The starting design is a nanobody set against a helical stretch of a bacterial acyl carrier protein.

Target sequence: MSAVDAPASRLTPPVSERVRKIIASVIEVEIERVTDDAYLGVDLGADVLDQVELEVEIEDEFDVRFADDEFEIKRQTRVCDVIAQVQRKLAEGR

Starting nanobody: DVQLVESGGGLVQPGGSLRLSCAASESTFGGHTMAWYRQGPGEQRELVAVIKRSGTADYADSVKGRFTISRDNAKNMVYLLMSNLRPEDTAVYYCNRLTGRPWGQGTQVTVSS

In silico complex, binder last:
């Protein structure tokens, strides 16, 4: 029971896994396609409405609120970039 | 507990226009991205338009250029101005905060010649 002994962290999936599941669900693709290097637009097929829905779903999942220009999803945004934005927001203490 | 009231639907000819209204509770509306969805006969509910609290709007490709979403933050109202209506726009239209529940009763739009 070392680093994995923290009760809340062992009962809560990693941020990266939670974000990947949201991406797969919103874009309606198989979770196996949601790899770190996958582009949301050109690889996974996210349209502009998917991008807005991702922001809201992430806010709800992590109980955070992004300012209008704070959470950036563009055609060249990768899955790892989304994960990094969420991790950065959580590190700021919400 | 009715938190959403859609109105303004009706029967129109192809090429016609309608303006839908949505009255929302403060808890549903305040600070949230609001959206219009629609559900045609035997179809799944689909997202049609979204509008952020700032007024930034985005649309499904099928309605872009024909529909306009707007909001009045002081009155907790969301609107959908529909122009150049087509038979395939026939559906029950629902508003909600994006990803919100529960749904209102919706308002029927029927486009028929």
């Amino acid at each position: 029971m070392s680093a994995v002994d923290a009760p809340a962290s062992r009962l809560t999936p990693p941020v990266s896994e939670r974000v990947r599941k949201i991406i797969a669900s919103v874009i309606e693709v198989e979770i196996e396609r949601v790899t770190d290097d996958a582009y949301l637009g050109v690889d996974l097929g996210a349209d502009v409405l998917d991008q807005v829905e991702l922001e809201v779903e992430i806010e709800d999942e992590f109980d955070v609120r992004f300012a209008d220009d704070e959470f950036e999803i563009k055609r060249q945004t990768r899955v790892c970039d989304v994960i990094a934005q969420v991790q950065r927001k959580l590190a700021e203490g919400r | 507990d009715v938190q959403l009231v859609e109105s303004g639907g009706g029967l129109v000819q192809p090429g016609g226009s309608l303006r839908l209204s949505c009255a929302a509770s403060e808890s549903t509306f305040g600070g949230h991205t609001m959206a219009w969805y629609r559900q045609g006969p035997g179809e799944q509910r689909e997202l049609v338009a979204v509008i952020k609290r700032s007024g930034t709007a985005d649309y499904a490709d099928s309605v872009k250029g024909r529909f306009t979403i707007s909001r009045d933050n002081a009155k907790n109202m969301v609107y959908l101005l529909m122009s150049n209506l087509r038979p395939e726009d026939t559906a029950v239209y629902y508003c909600n905060r994006l990803t919100g529940r529960p749904w209102g009763q919706g308002t029927q739009v029927t486009v028929s010649s």

Numbering runs sequentially along each chain, and all replacements are in the binder. Every structure and binding effect here, however plausible, is a prediction rather than a measurement.

Binder framework residue L47 rests on target L49. In CDR2, V50 covers target L49 and V52, D58 lies against target V48, K52 forms a salt bridge with target E55, and S54 hydrogen-bonds to target D68 in a loop. In CDR3, L98 sits on target V52, E53 and V56, while T99 meets target E53 and E57.

The first mutant, G30S with D58V, scores above the start. Binder position 30, in CDR1, has no lasting contact either way. Where D58 met only target V48, the valine reaches V48, L49 and V52. Trading a carboxylate for a hydrophobic group on this nonpolar patch is the likely benefit, though the replacements are not tested separately. This becomes the current lead.

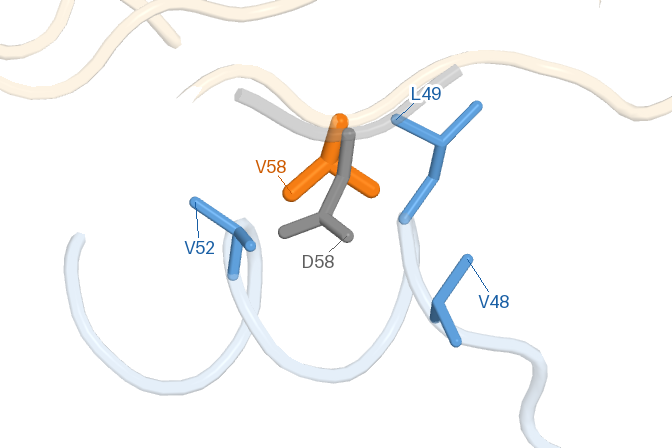
D58V beside target V48, L49 and V52, with the old side chain gray, the new one orange and the target blue. Here and below, any dashes link polar atoms that lie close in one sampled model; a bond that most other predictions lack is treated as absent in the text.

T33D, V50F, V58Y and R97Y together score far below the current lead. The mutant has no reliable placement, so its contacts cannot be read. Two aromatics may crowd the patch the binder's valines covered, and D33 brings a charge to a CDR1 position that grazed target V52 and V56.

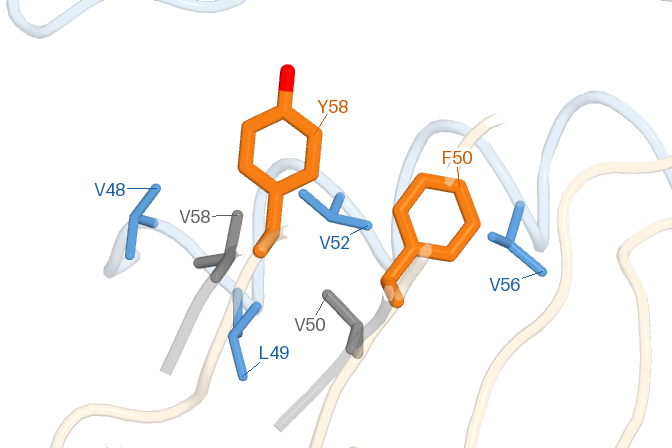
V58Y and V50F with target V48, L49, V52 and V56.

With H32F, T33P, K52R and L98T, the score falls far below the current lead. The binding position is uncertain. Threonine is shorter and more polar than binder L98 and may cover target V52 and V56 poorly, while proline could distort CDR1.

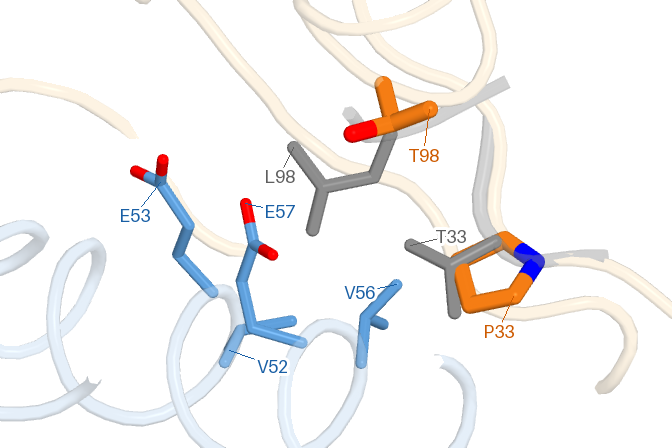
L98T and T33P near target V52, E53, V56 and E57, overlaid on the earlier design's pose.

Next come V50L, R53Y, S54Y and Y59K, all in CDR2, which score far below the current lead. No dependable complex emerges. The replacements enlarge binder V50 over target L49 and V52, and remove binder R53, which bonded to target E59 and the F66 backbone. Their effects cannot be separated.

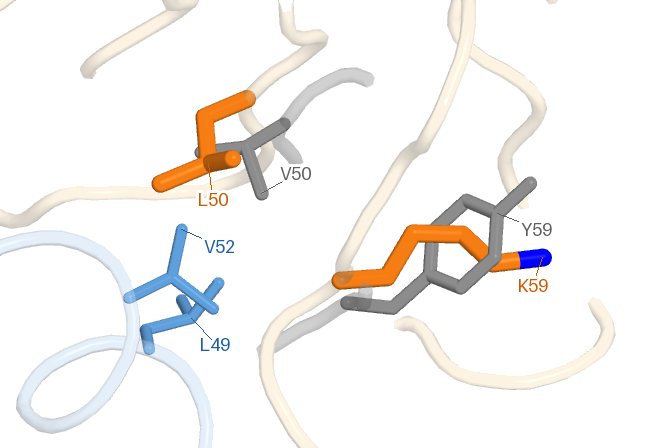
V50L and Y59K beside target L49 and V52.

K52R with T99S scores about level with the current lead. Binder K52, which in this lead leans on target V52, becomes an arginine paired with target E55. Binder S99 hydrogen-bonds to target E57, whereas the threonine bonded to D60. Both suit an acidic surface, but the exchange brings no clear gain and is not kept.

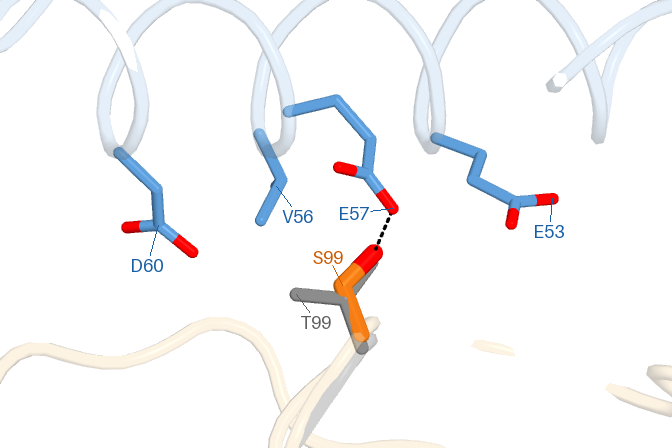
T99S among target E53, V56, E57 and D60.

The combination T33S, K52M, S54G and V58I lands far below the current lead. Its orientation on the target is unresolved. Methionine removes a positive charge near target E55, and glycine removes a hydroxyl near target D68, either of which could matter.

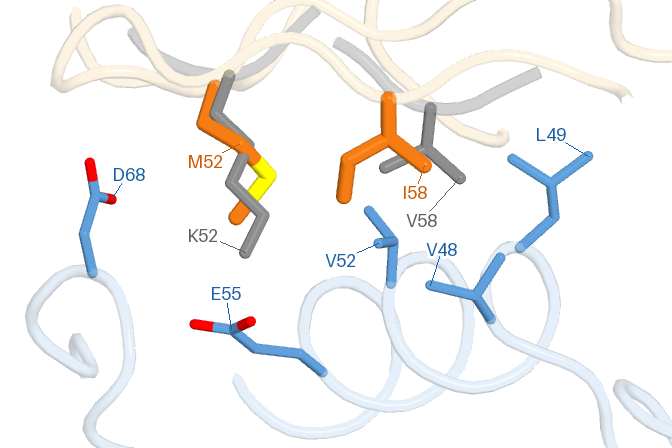
V58I and K52M with target V48, L49, V52, E55 and D68.

A mutant carrying H32W, V58W, L98F and T99Y scores far below the current lead. It finds no convincing fit. Three of the new rings replace smaller side chains that already lay against the target helix, so crowding is a reasonable guess.

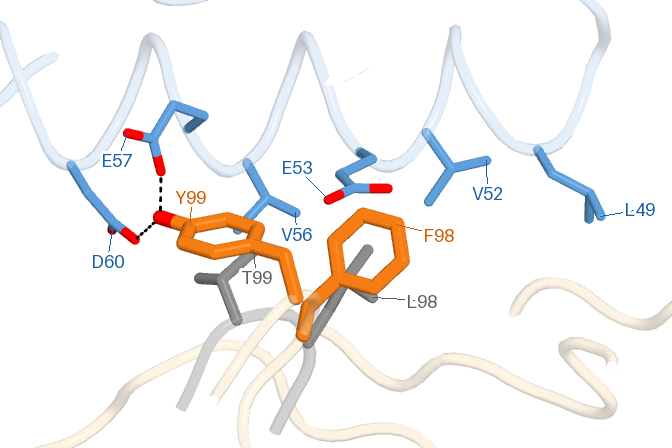
L98F and T99Y facing target V52, E53, V56, E57 and D60.

T33V, K52R, A57P and T99S together score above the current lead. Binder V33 settles onto target V56, which the threonine only brushed. R52 keeps the contact with target V52 and adds a salt bridge to E55, S99 bonds to target E57, and binder R53 now lies against target R65. P57 makes no persistent contact.

Since K52R with T99S was neutral, the gain probably involves T33V or A57P. Valine swaps threonine's hydroxyl for a methyl beside a nonpolar residue, and proline may stiffen CDR2. All four replacements carry forward.

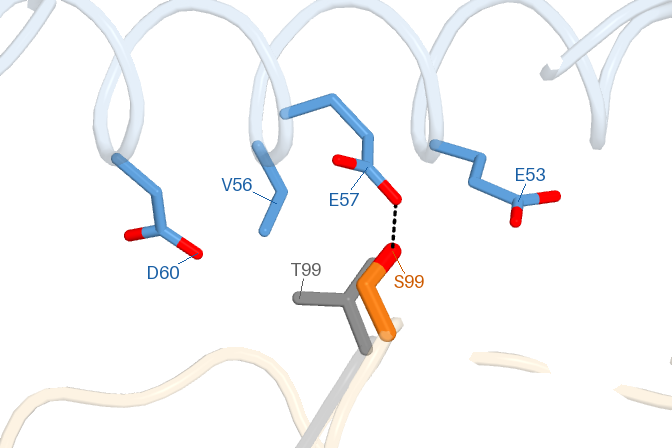
T99S with target E53, V56, E57 and D60.

For V50F with L98I, the score is far below the current lead. Both new side chains reach the same target residues as before, but their neighbours lose ground: binder V33 leaves target V56, binder R52 leaves target V52, and binder V58 leaves target L49. A larger ring or a differently branched chain may hold the surfaces apart, suggesting that shape matters as well as hydrophobicity.

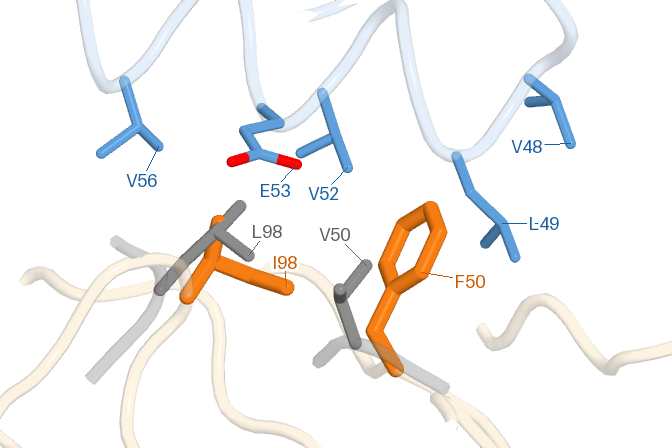
L98I and V50F against target V48, L49, V52, E53 and V56.

V33L paired with L98Q scores far below the current lead. The mutant cannot be placed with confidence. Both original residues touched target V56, where leucine may be too long at binder position 33 and glutamine too polar at 98.

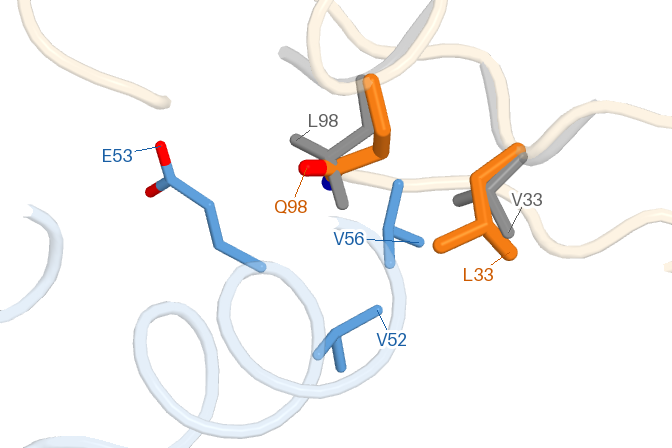
L98Q and V33L near target V52, E53 and V56, overlaid on the earlier design's pose.

Introducing V50W, R52W, S54H and L98H puts the score far below the current lead. No trustworthy arrangement results. The mutant gives up the charge that paired with target E55 and puts rings where valine and leucine fitted around target V52, both plausible costs.

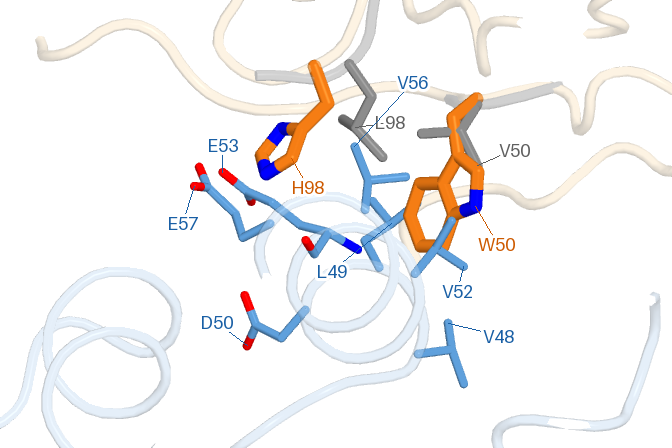
L98H and V50W near target L49, V52, E53 and V56, overlaid on the earlier design's pose.

S54P with Y59E scores far below the current lead. Binder P54 makes fuller contact with target D68 than serine did, and E59 skims target V48 and L49 just as the tyrosine did. These contacts do not explain the drop.

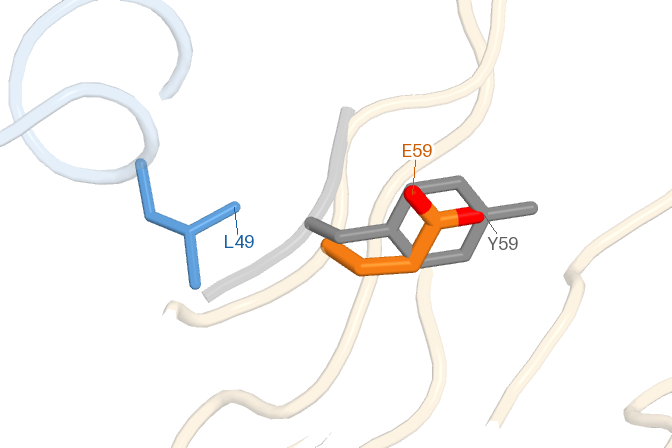
Y59E beside target L49.

S54P with Y59G likewise scores far below the current lead. Proline only grazes target D68, glycine retains a faint touch on target V48, and binder R53 parts from target R65. Both this mutant and the previous one add P54 and remove Y59, so a strained CDR2 or the loss of a supporting ring could account for both.

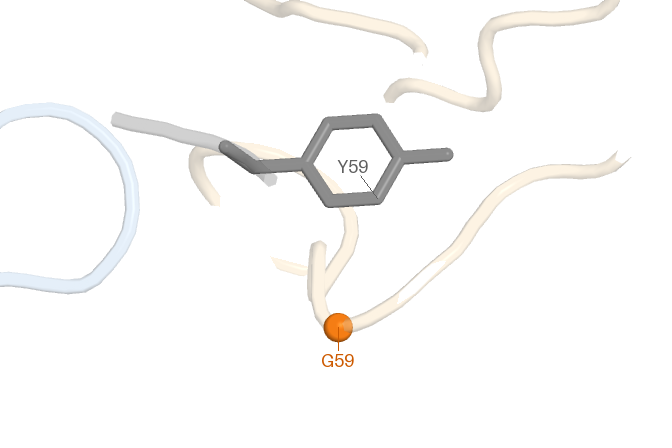
Y59G, with the old binder overlaid on the new pose and no target residue near enough to draw.

H32Y and S99G leave the score roughly unchanged from the current lead. Binder position 32 stays out of regular contact, and glycine gives up the hydrogen bond to target E57. That bond appears dispensable here, but neither replacement is kept.

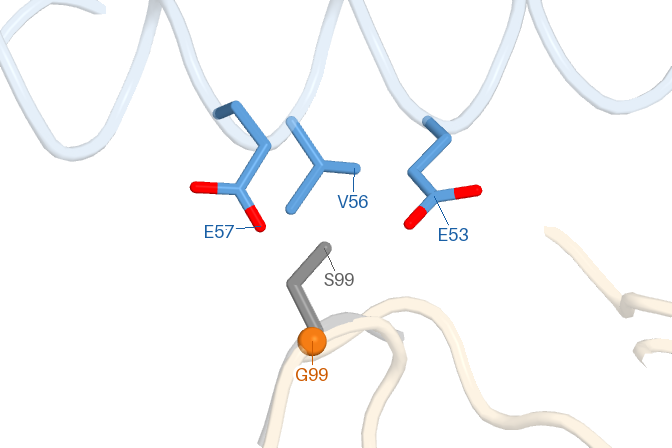
S99G near target E53, V56 and E57.

S54N with V58I scores on a par with the current lead. Asparagine sits more closely against target D68, and isoleucine covers target V48, L49 and V52 as valine did. These modest enlargements seem tolerated, and the lead stands.

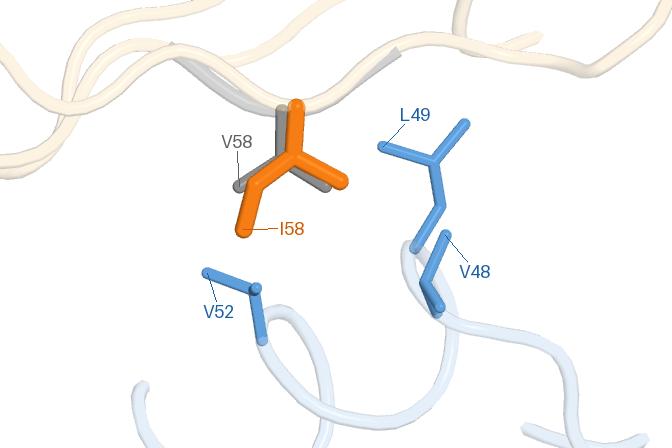
V58I against target V48, L49 and V52.

The pair R53Y and T56I scores above the current lead. Binder R53 had a salt bridge with target E59 but also lay near the like-charged target R65, and the tyrosine keeps neither contact. Binder I56 lightly touches target D68. Meanwhile, binder R52 leaves target V52 and pairs with D68 as well as E55. Relieved repulsion and the added bridge may explain the gain, though neither replacement is isolated. Both join the current lead.

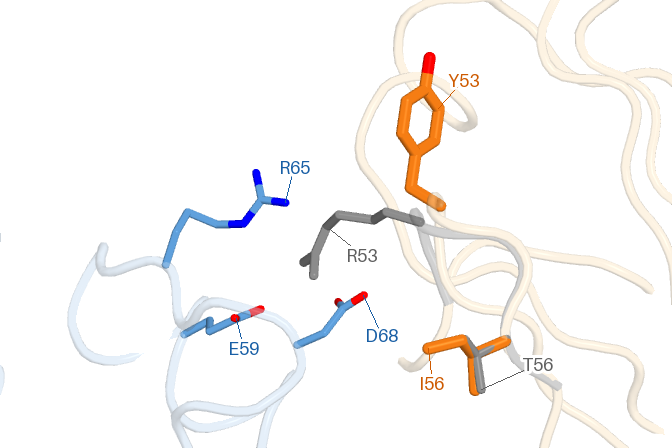
R53Y and T56I with target E59, R65 and D68.

R52P with S99K comes out far below the current lead. The complex is too uncertain to interpret. Proline cannot reproduce the arginine's bridges to target E55 and D68 and may bend CDR2, while lysine, despite its suitable charge, may be too long beside target E57.

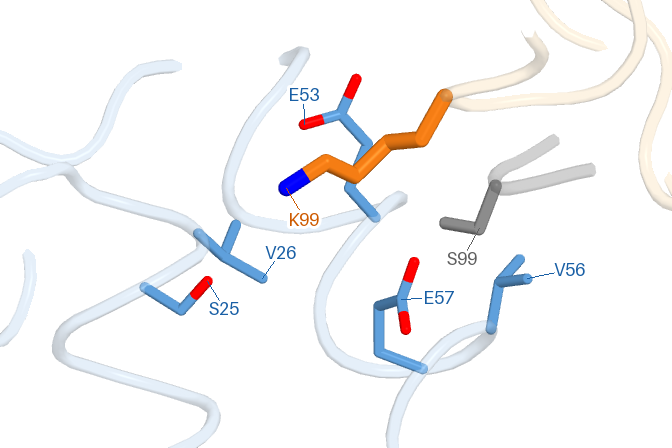
S99K near target V26, E53, V56 and E57.

L98M with S99Y scores far below the current lead. Methionine keeps the leucine's partners, and tyrosine hydrogen-bonds to target E53 and E57 while touching V56. However, binder R52 loses its bridge to target D68. Extra bulk in CDR3 may shift the binder at the expense of CDR2.

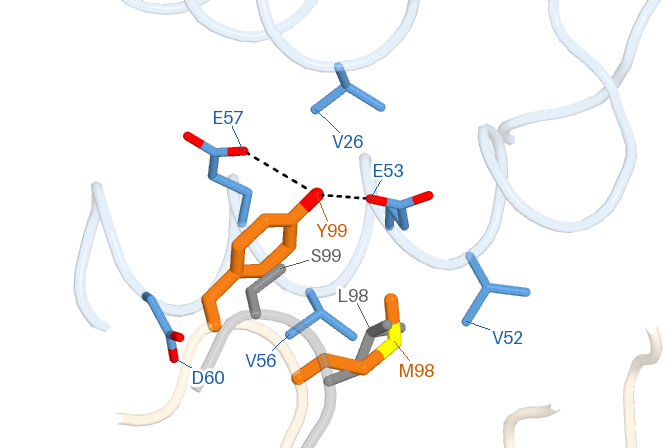
S99Y and L98M with target V52, E53, V56, E57 and D60.

The best design overall carries G30S, T33V, K52R, R53Y, T56I, A57P, D58V and T99S. It scores far above the start, and its predicted interface is moderately confident.

Final nanobody: DVQLVESGGGLVQPGGSLRLSCAASESTFSGHVMAWYRQGPGEQRELVAVIRYSGIPVYADSVKGRFTISRDNAKNMVYLLMSNLRPEDTAVYYCNRLSGRPWGQGTQVTVSS

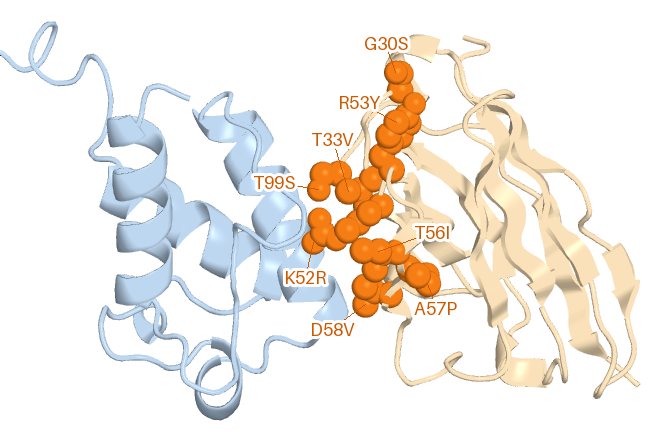
The final complex, with the target pale blue, the binder pale orange and side chains that differ from the start as orange spheres.

The predictions favor compact aliphatic side chains over the target's nonpolar patch of V48, L49, V52 and V56. Binder V33, L47, V50, L98 and valine or isoleucine at 58 supply them. The surrounding acids suit positive or small polar partners: binder R52 for target E55 and D68, S54 for target D68, and R97 for target D60. Binder position 99, beside target E57, does well with a small residue.

The computed results argue against aromatics at binder positions 50, 58 and 99, replacing L98, removing the positive charge at 52, and combining P54 with the loss of Y59. An arginine at binder 53, near target R65, may also be better avoided. These cautions all come from combined replacements, so each position's share remains an inference.